Supplementary Note: Serial side-chain swaps in a nanobody against a CENP-V/GFA domain-containing protein

The target was a CENP-V/GFA domain-containing protein from the fungal group leotiomyceta; the sequence used may be a single domain of it. The binder was a nanobody, a one-domain antibody fragment that meets its target mainly through three loops, CDR1 to CDR3. Both chains are numbered sequentially as shown.

Target sequence: MEGTCLCGAVTVTINDSELFSRPRGHLCHCLNCRKTASSAFGSNLAIESEKVTIKGAENMNVYADYDTTSGKCVRRHFCKTCGNPIQSIAEAYPGKTILKMGIFEKVMTPEWESFVKDRHPWISGLEGAVQFKAESGGEKV

Starting nanobody: QVQLQESGGGLVQAGGSLRLSCAASGSPFSNYFMTWYRQAPGKQREWVATMYPFGSTSYASSVEGRFTLSRDNAKNTVYLQMNSLKPEDTAVYYCNLERRRENYWGQGTQVTVSS

Backbone model:
């Protein structure tokens, strides 16, 4: 599956034969994900970095974000020309990348939602998805 | 249909250890959030620990540092290693597998910690 930033300078390819059979896609309602996505929530895919190929990586800038719930750095990558968010790489999740799904034409149905305590009250929970109060894999609601 | 079988519960003295197992059939457990819950008599069910489909783990503050999740993919089994057990850990422990539109529970295994 392939996605491009708004200006086309950065191309992301996901190389995973199990992409749609394993739970990877999720929504995150925390404020930092809202800011990153410039949206009411973030749309994310958690995946092994080795399964992701980026063409035009030299056209990305990185923001080292230390203002995180874990206190650990999250490196937020975005296209330096069009500003499109591409991925986040967190010290808390070595070997993984969090792809920002807005660059893909098709997005699988999200499997879970995180930080639902921060979900805007006018947004209903996605029917059938696993609901985590805060971090993914933590306490469920 | 996914089926879950817990095992490894029993009676142990305070400070002791037990290892609980949750064996899954019908689907790989790695397709699910695997969660241990516990329930003491007269209390609400309490979240204990969760293993993320890709192997990351999280723990309730009451057990962090004492309990450890691990898995054996070949046996389709998740383990909860419980060390430094306290009387307040006494409960029925339940294994849960959940993903979008799927939610499966085991029947539970009793853990009793004597003082």
């Amino acid at each position: 599956m392939e996605g491009t930033c708004l200006c086309g300078a950065v191309t992301v390819t996901i190389n995973d034969s199990e992409l749609f059979s394993r739970p990877r896609g999720h929504l995150c309602h925390c404020l930092n994900c809202r800011k990153t996505a410039s949206s009411a929530f973030g749309s994310n895919l958690a995946i092994e970095s080795e399964k992701v190929t980026i063409k035009g990586a030299e056209n990305m800038n990185v923001y080292a974000d230390y203002d995180t719930t874990s206190g650990k750095c999250v490196r937020r990558h975005f296209c330096k020309t069009c500003g499109n968010p591409i991925q986040s790489i967190a010290e808390a999740y070595p070997g993984k990348t969090i792809l920002k799904m807005g660059i893909f034409e098709k997005v699988m149905t999200p499997e879970w939602e995180s930080f639902v305590k921060d979900r805007h009250p006018w947004i209903s929970g996605l029917e059938g998805a696993v609901q985590f109060k805060a971090e993914s894999g933590g306490e469920k609601v | 249909q996914v089926q879950l079988q817990e095992s490894g519960g029993g009676l142990v003295q305070a400070g002791g250890s037990l290892r609980l197992s949750c064996a899954a059939s019908g689907s790989p457990f790695s397709n699910y959030f695997m969660t241990w819950y516990r329930q003491a008599p007269g209390k609400q069910r309490e979240w204990v620990a969760t293993m993320y489909p890709f192997g990351s783990t999280s723990y309730a503050s009451s057990v962090e540092g004492r309990f450890t999740l691990s898995r054996d993919n070949a046996k389709n089994t998740v383990y909860l290693q419980m060390n430094s057990l306290k009387p307040e850990d006494t409960a029925v422990y339940y294994c849960n597998l959940e993903r979008r539109r799927e939610n499966y529970w085991g029947q539970g295994t009793q853990v009793t910690v004597s003082s």

The site combined strand residues of the target, such as K96 and W112, with loops around P23, E111 and the stretch from E127 to K140. It was chemically mixed: basic R24, K96 and K140, acidic E111 and E127, aromatic W112 and F132, and a flexible run of glycines at G137 and G138. In the starting model, CDR1 and CDR2 of the binder covered the aromatic and glycine-rich parts, while CDR3 supplied charged side chains to E111, E127 and K140.

Swaps were made one mutant at a time on the best design so far, called the baseline. Every structure and every change in binding described here was predicted by computation, not measured.

1. In the model, N31H rendered the binder less sticky toward the target, a plain predicted loss, and the baseline stayed as it was. N31 sits in CDR1, where it only grazed target R22 and P23. The histidine mutant could not be placed reliably on the target. So slight a starting contact does not explain the drop.

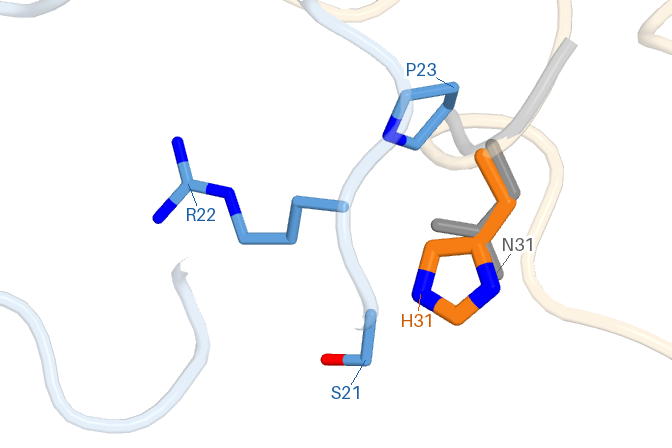
Close-up of N31H in the binder, with the old side chain gray, the new one orange, and target residues S21, R22 and P23 blue. Only one of the repeated predictions is pictured each time, with dashes for its possible hydrogen bonds; a bond that most other predictions lack is treated as absent in the text.

2. As a result of F33Y/R100F, predicted affinity was lost by a wide margin, and the baseline was kept. F33, in CDR1, had lain against target W112, F132 and G137. R100, in CDR3, had packed on T109, E111 and G128 and hydrogen-bonded through its side chain to the backbone of E127. No dependable placement emerged for the mutant. Phenylalanine cannot make arginine's polar contacts, which may have contributed, but the pair does not show which swap did the harm.

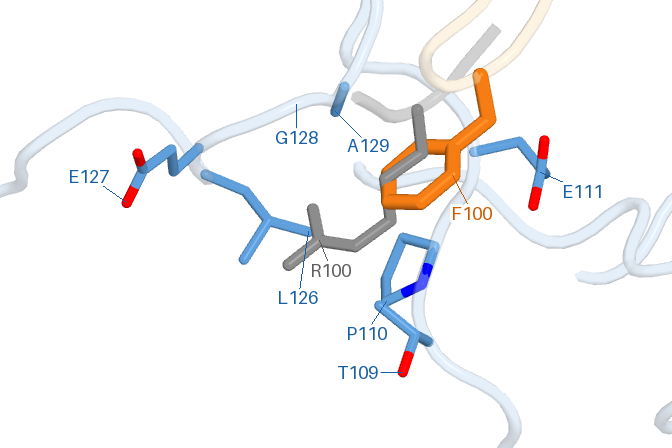
Close-up of R100F in the binder, with target residues T109, P110, E111, L126, E127, G128 and A129.

3. With F54D installed, the nanobody was predicted to prove a far inferior binder, so it was not carried forward. F54, in CDR2, had packed on target R24 and K96. Aspartate brought a negative charge to two basic residues, yet the model lost its reliable hold on the site. A likely reason is that the small acid gave up the broad aromatic surface that had covered those long side chains.

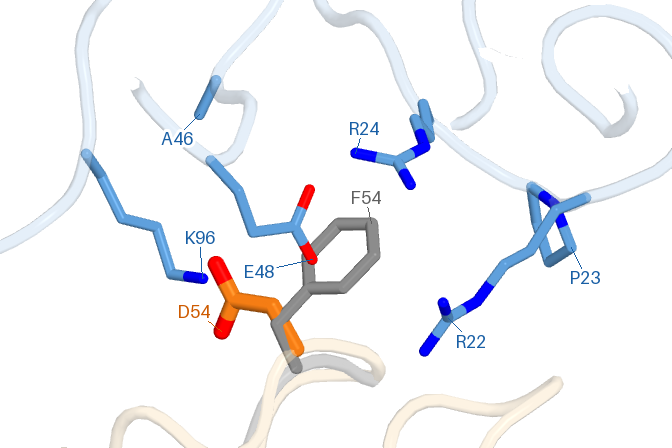
Close-up of F54D in the binder, with target residues R22, P23, R24, A46, E48 and K96.

4. Due to E98F, the interaction was predicted to be severely undermined, and the baseline stood. E98, in CDR3, had packed on target V130 and formed a salt bridge with K140. The phenylalanine mutant had no trustworthy pose. Phenylalanine is uncharged and cannot pair with a lysine, so loss of the salt bridge probably mattered.

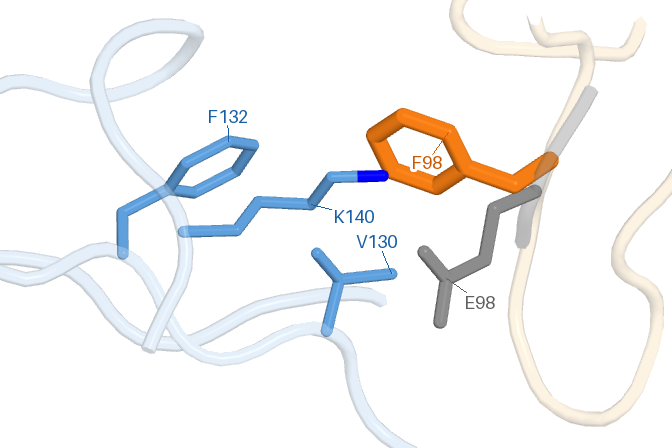
Close-up of E98F in the binder, with target residues V130, F132 and K140.

5. N31V was best thought of as a large predicted downgrade to binding, and the baseline remained in place. This was the same CDR1 position as in the first mutant, with its marginal touch on target R22 and P23. Again the model could not settle the binder on the site. Valine is nonpolar, whereas histidine, the milder loss here, is polar; the position may therefore prefer polarity, though the contacts themselves say little.

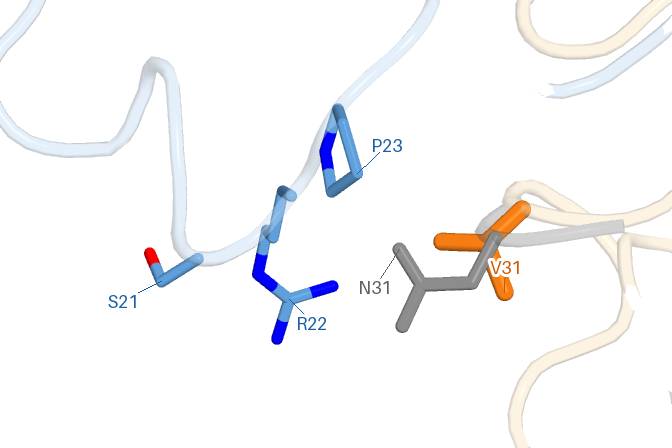
Close-up of N31V in the binder, with target residues S21, R22 and P23.

6. The computed verdict on Y52R was essentially unchanged binding, and the baseline was retained. Y52, in CDR2, had packed on target S136 and G137. R52 packed on Y93 and S136 instead, and its side chain hydrogen-bonded to the backbone of S136. Contact with G137 disappeared, as did the packing of neighboring P53 on target P23. The gains and losses may simply have offset each other.

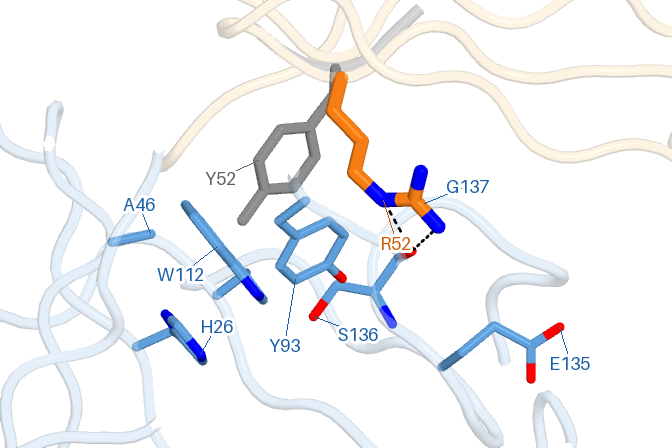
Close-up of Y52R in the binder, with target residues H26, A46, Y93, W112, E135, S136 and G137.

7. In the model, R101Q rendered the binder less sticky toward the target, a plain predicted loss, and the baseline was unchanged. R101, in CDR3, had packed on target E127 and G128, and its backbone had hydrogen-bonded with the backbone of G128. The glutamine mutant could not be positioned with confidence. Glutamine is neutral, so the loss of a positive charge beside acidic E127 is a plausible cause.

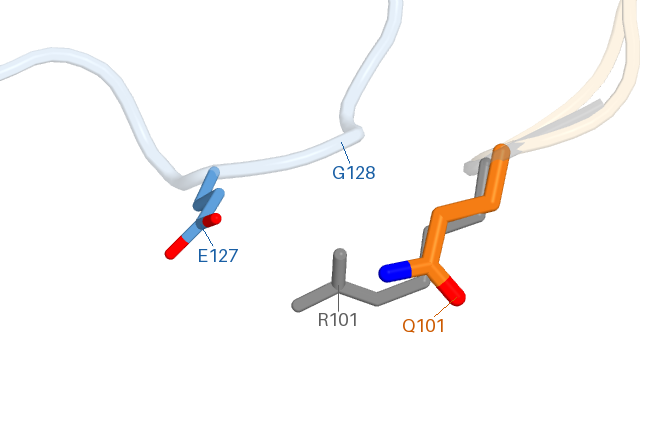
Close-up of R101Q in the binder, with target residues E127 and G128.

8. As a result of F33Y/T50E, predicted affinity was lost by a wide margin, and the baseline was left alone. F33 had packed on target W112, F132 and G137. T50, in CDR2, had packed on G137 and hydrogen-bonded through its side chain to that residue's backbone. The mutant gave no reliable pose. Glutamate is larger than threonine and adds a negative charge in a region that already holds target E139, which may have been unfavorable, but the two swaps were not separated.

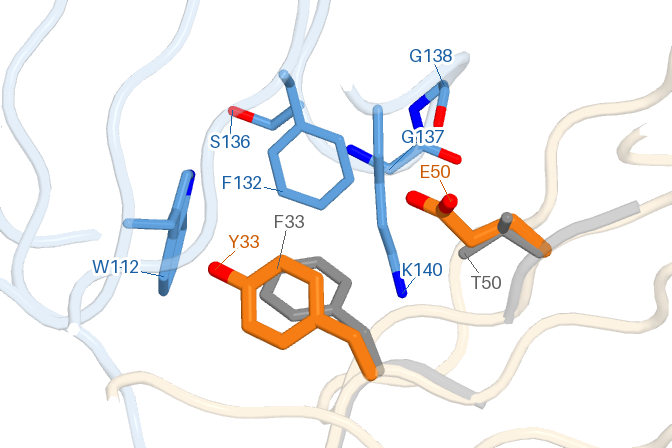
Close-up of F33Y/T50E, the variant laid onto the earlier design's pose, with target residues W112, F132, S136, G137, G138 and K140.

9. With Y52H installed, the nanobody was predicted to prove a far superior binder, and it became the new baseline. Y52 had packed on target S136 and G137. H52 kept S136, gave up G137, and gained Y93 and W112, while P53 lost its packing on P23. That last loss also accompanied Y52R, so it cannot account for the difference between them. Histidine is smaller than either tyrosine or arginine, and the tighter fit of a compact side chain may have helped.

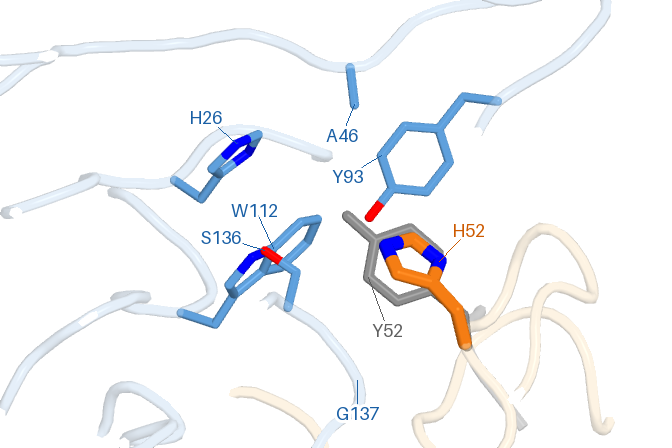
Close-up of Y52H in the binder, with target residues H26, A46, Y93, W112, S136 and G137.

10. Due to M34A/H52A, the interaction was predicted to be left about undisturbed, and the baseline with H52 was kept. M34, in CDR1, had no steady target contact before or after its swap. A52 lost H52's packing on target Y93, W112 and S136, but F54 of the binder now packed on Y93 and W112. That neighboring contact may have compensated. The result also suggests that H52's own contacts were not indispensable, although M34A blurs the reading.

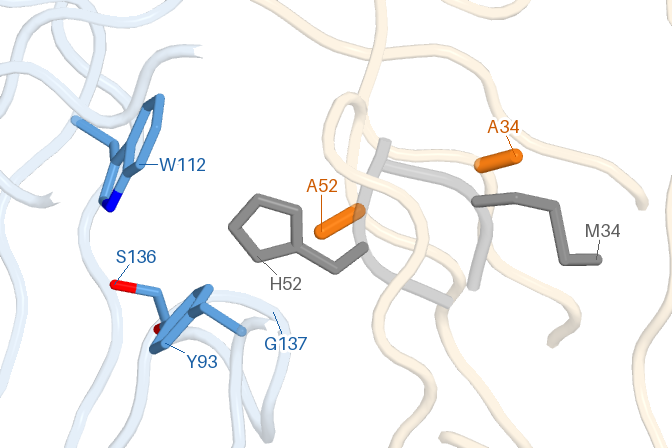
Close-up of M34A/H52A in the binder, with target residues Y93, W112, S136 and G137.

11. S58K was best thought of as a plain predicted upgrade to binding, and it was carried forward alongside H52. S58, in CDR2, had only brushed target G137 and G138. K58 packed on both glycines and on E135, with which it also formed a salt bridge. The longer, positively charged side chain probably helped by reaching an acidic residue that serine had left untouched.

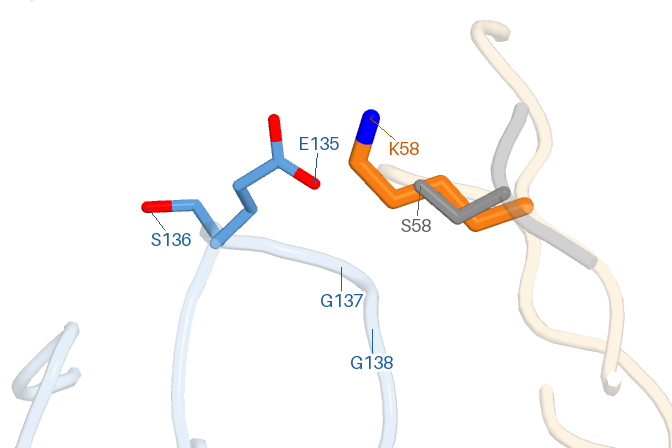
Close-up of S58K in the binder, with target residues E135, S136, G137 and G138.

12. The computed verdict on F33P/T35I was greatly reduced binding, and the baseline held. F33 had packed on target W112, F132 and G137, while T35, also in CDR1, had hydrogen-bonded to K140. The mutant could not be docked convincingly. Proline lacks an aromatic ring and isoleucine's side chain cannot hydrogen-bond, so both original roles were probably lost, in shares that this pair cannot reveal.

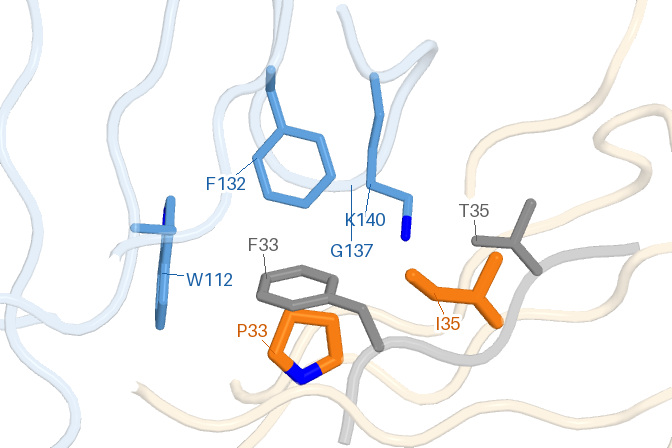
Close-up of F33P/T35I in the binder, with target residues W112, F132, G137 and K140.

13. In the model, R100Q rendered the binder far less sticky toward the target, and the baseline was not replaced. R100 had packed on target T109 and E111, its backbone had hydrogen-bonded to E111, and its side chain had hydrogen-bonded to the backbone of E127. Q100 retained only packing on E111 and added some on G128. R101 picked up a hydrogen bond to the E127 backbone, which evidently did not compensate. Glutamine is shorter and uncharged, and probably could not cover the same ground.

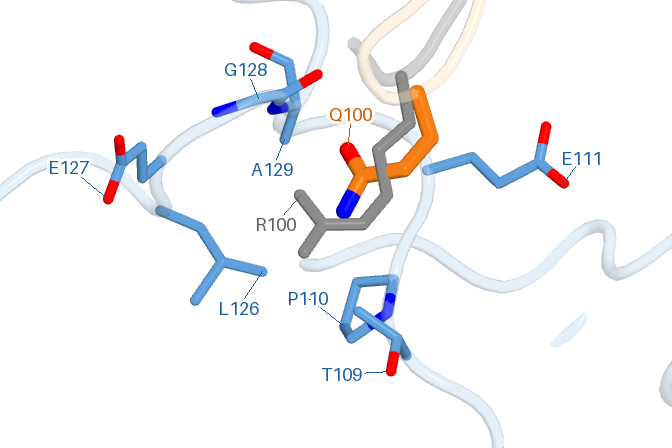
Close-up of R100Q in the binder, with target residues T109, P110, E111, L126, E127, G128 and A129.

14. As a result of F54Y/S56M, predicted affinity was plainly gained, and both swaps joined the baseline. F54 had packed on target R24, A46 and K96. Y54 kept these, added Y93, and hydrogen-bonded through its side chain to the backbone of A46. S56, also in CDR2, had hardly met Y93; M56 packed on it. H52 gained a hydrogen bond to Y93 but lost its packing on S136, and R100 gained packing on A129. Tyrosine's added polarity and methionine's larger nonpolar surface may both have helped, but their shares were not separated.

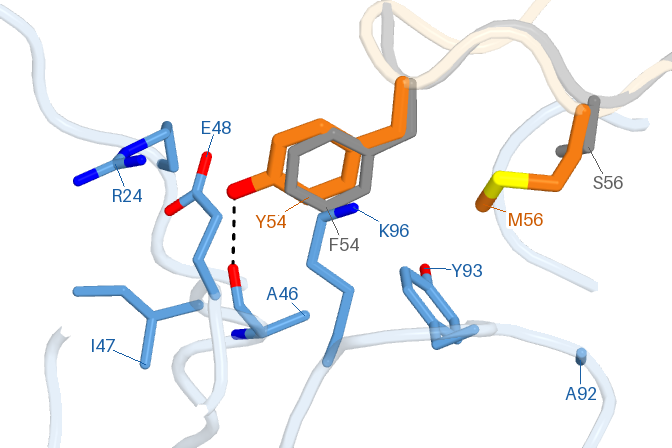
Close-up of F54Y/S56M in the binder, with target residues R24, A46, I47, E48, A92, Y93 and K96.

15. With R100K installed, the nanobody was predicted to prove a far inferior binder, and the baseline kept its arginine. K100 still packed on target E111 and formed a salt bridge with it. However, packing on T109, G128 and A129 was lost, along with the backbone hydrogen bond to E111 and the side-chain hydrogen bond to the E127 backbone. Elsewhere, T35 lost its bond to K140, H52 its bond to Y93, and R101 its backbone pairing with G128. New contacts from H52 to S136, and from P53 and Y54 to P23, did not make up for this. Positive charge alone was apparently not enough.

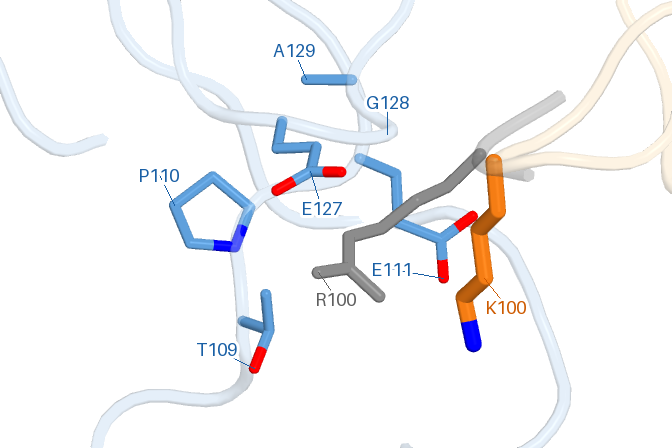
Close-up of R100K in the binder, with target residues T109, P110, E111, E127, G128 and A129.

16. Due to M56V, the interaction was predicted to be plainly undermined, and M56 stayed in the baseline. V56 still packed on target Y93, but H52 lost its hydrogen bond to Y93 while regaining packing on S136. Valine is shorter than methionine, and probably covered the tyrosine less fully.

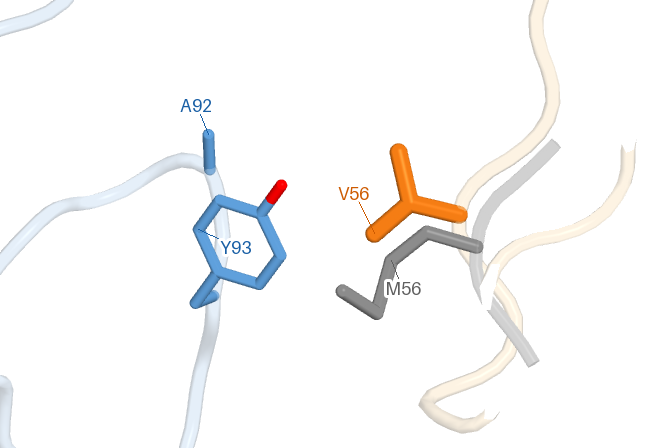
Close-up of M56V in the binder, with target residues A92 and Y93.

The best design overall was therefore the baseline carrying Y52H, F54Y, S56M and S58K, predicted to bind far more strongly than the starting nanobody, with a confidently modelled interface.

Final nanobody: QVQLQESGGGLVQAGGSLRLSCAASGSPFSNYFMTWYRQAPGKQREWVATMHPYGMTKYASSVEGRFTLSRDNAKNTVYLQMNSLKPEDTAVYYCNLERRRENYWGQGTQVTVSS

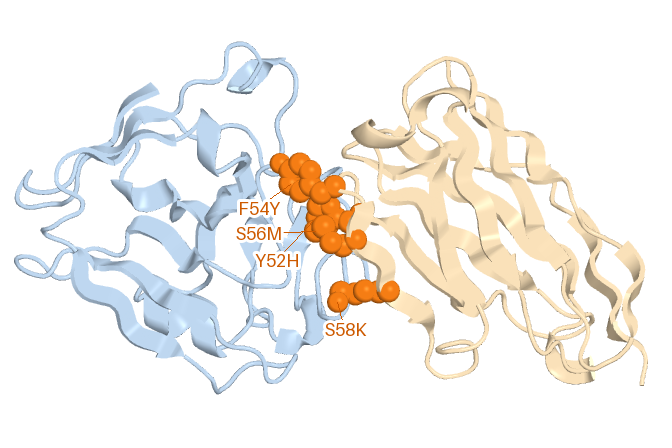
The whole final complex, with the target pale blue, the binder pale orange, and the side chains that differ from the start shown as orange spheres.

What this target wants from a binder, as far as the predictions go, is a CDR3 rich in charge and a CDR2 that covers Y93 and its surroundings. At position 100 they favor arginine specifically: neither neutral glutamine nor charged lysine sufficed. Position 101 favors a positive charge near target E127, and position 98 an acid facing K140.

In CDR2, the predictions favor a broad aromatic side chain at position 54, over target R24 and K96, and advise against a small acid there. Tyrosine did well at that position, but only together with S56M. At position 56, methionine was favored over valine against Y93. At position 52, histidine outperformed tyrosine and arginine; alanine held level, though only alongside M34A. At position 58, a lysine that can reach E135 was favored over serine.

In CDR1, it seems prudent to keep F33 against W112 and F132, and T35 near K140. Every mutant that altered them fell sharply, but always with a second swap, so the evidence is suggestive only; the same caution applies to T50. N31 tolerated neither replacement tried, for reasons the contacts leave open.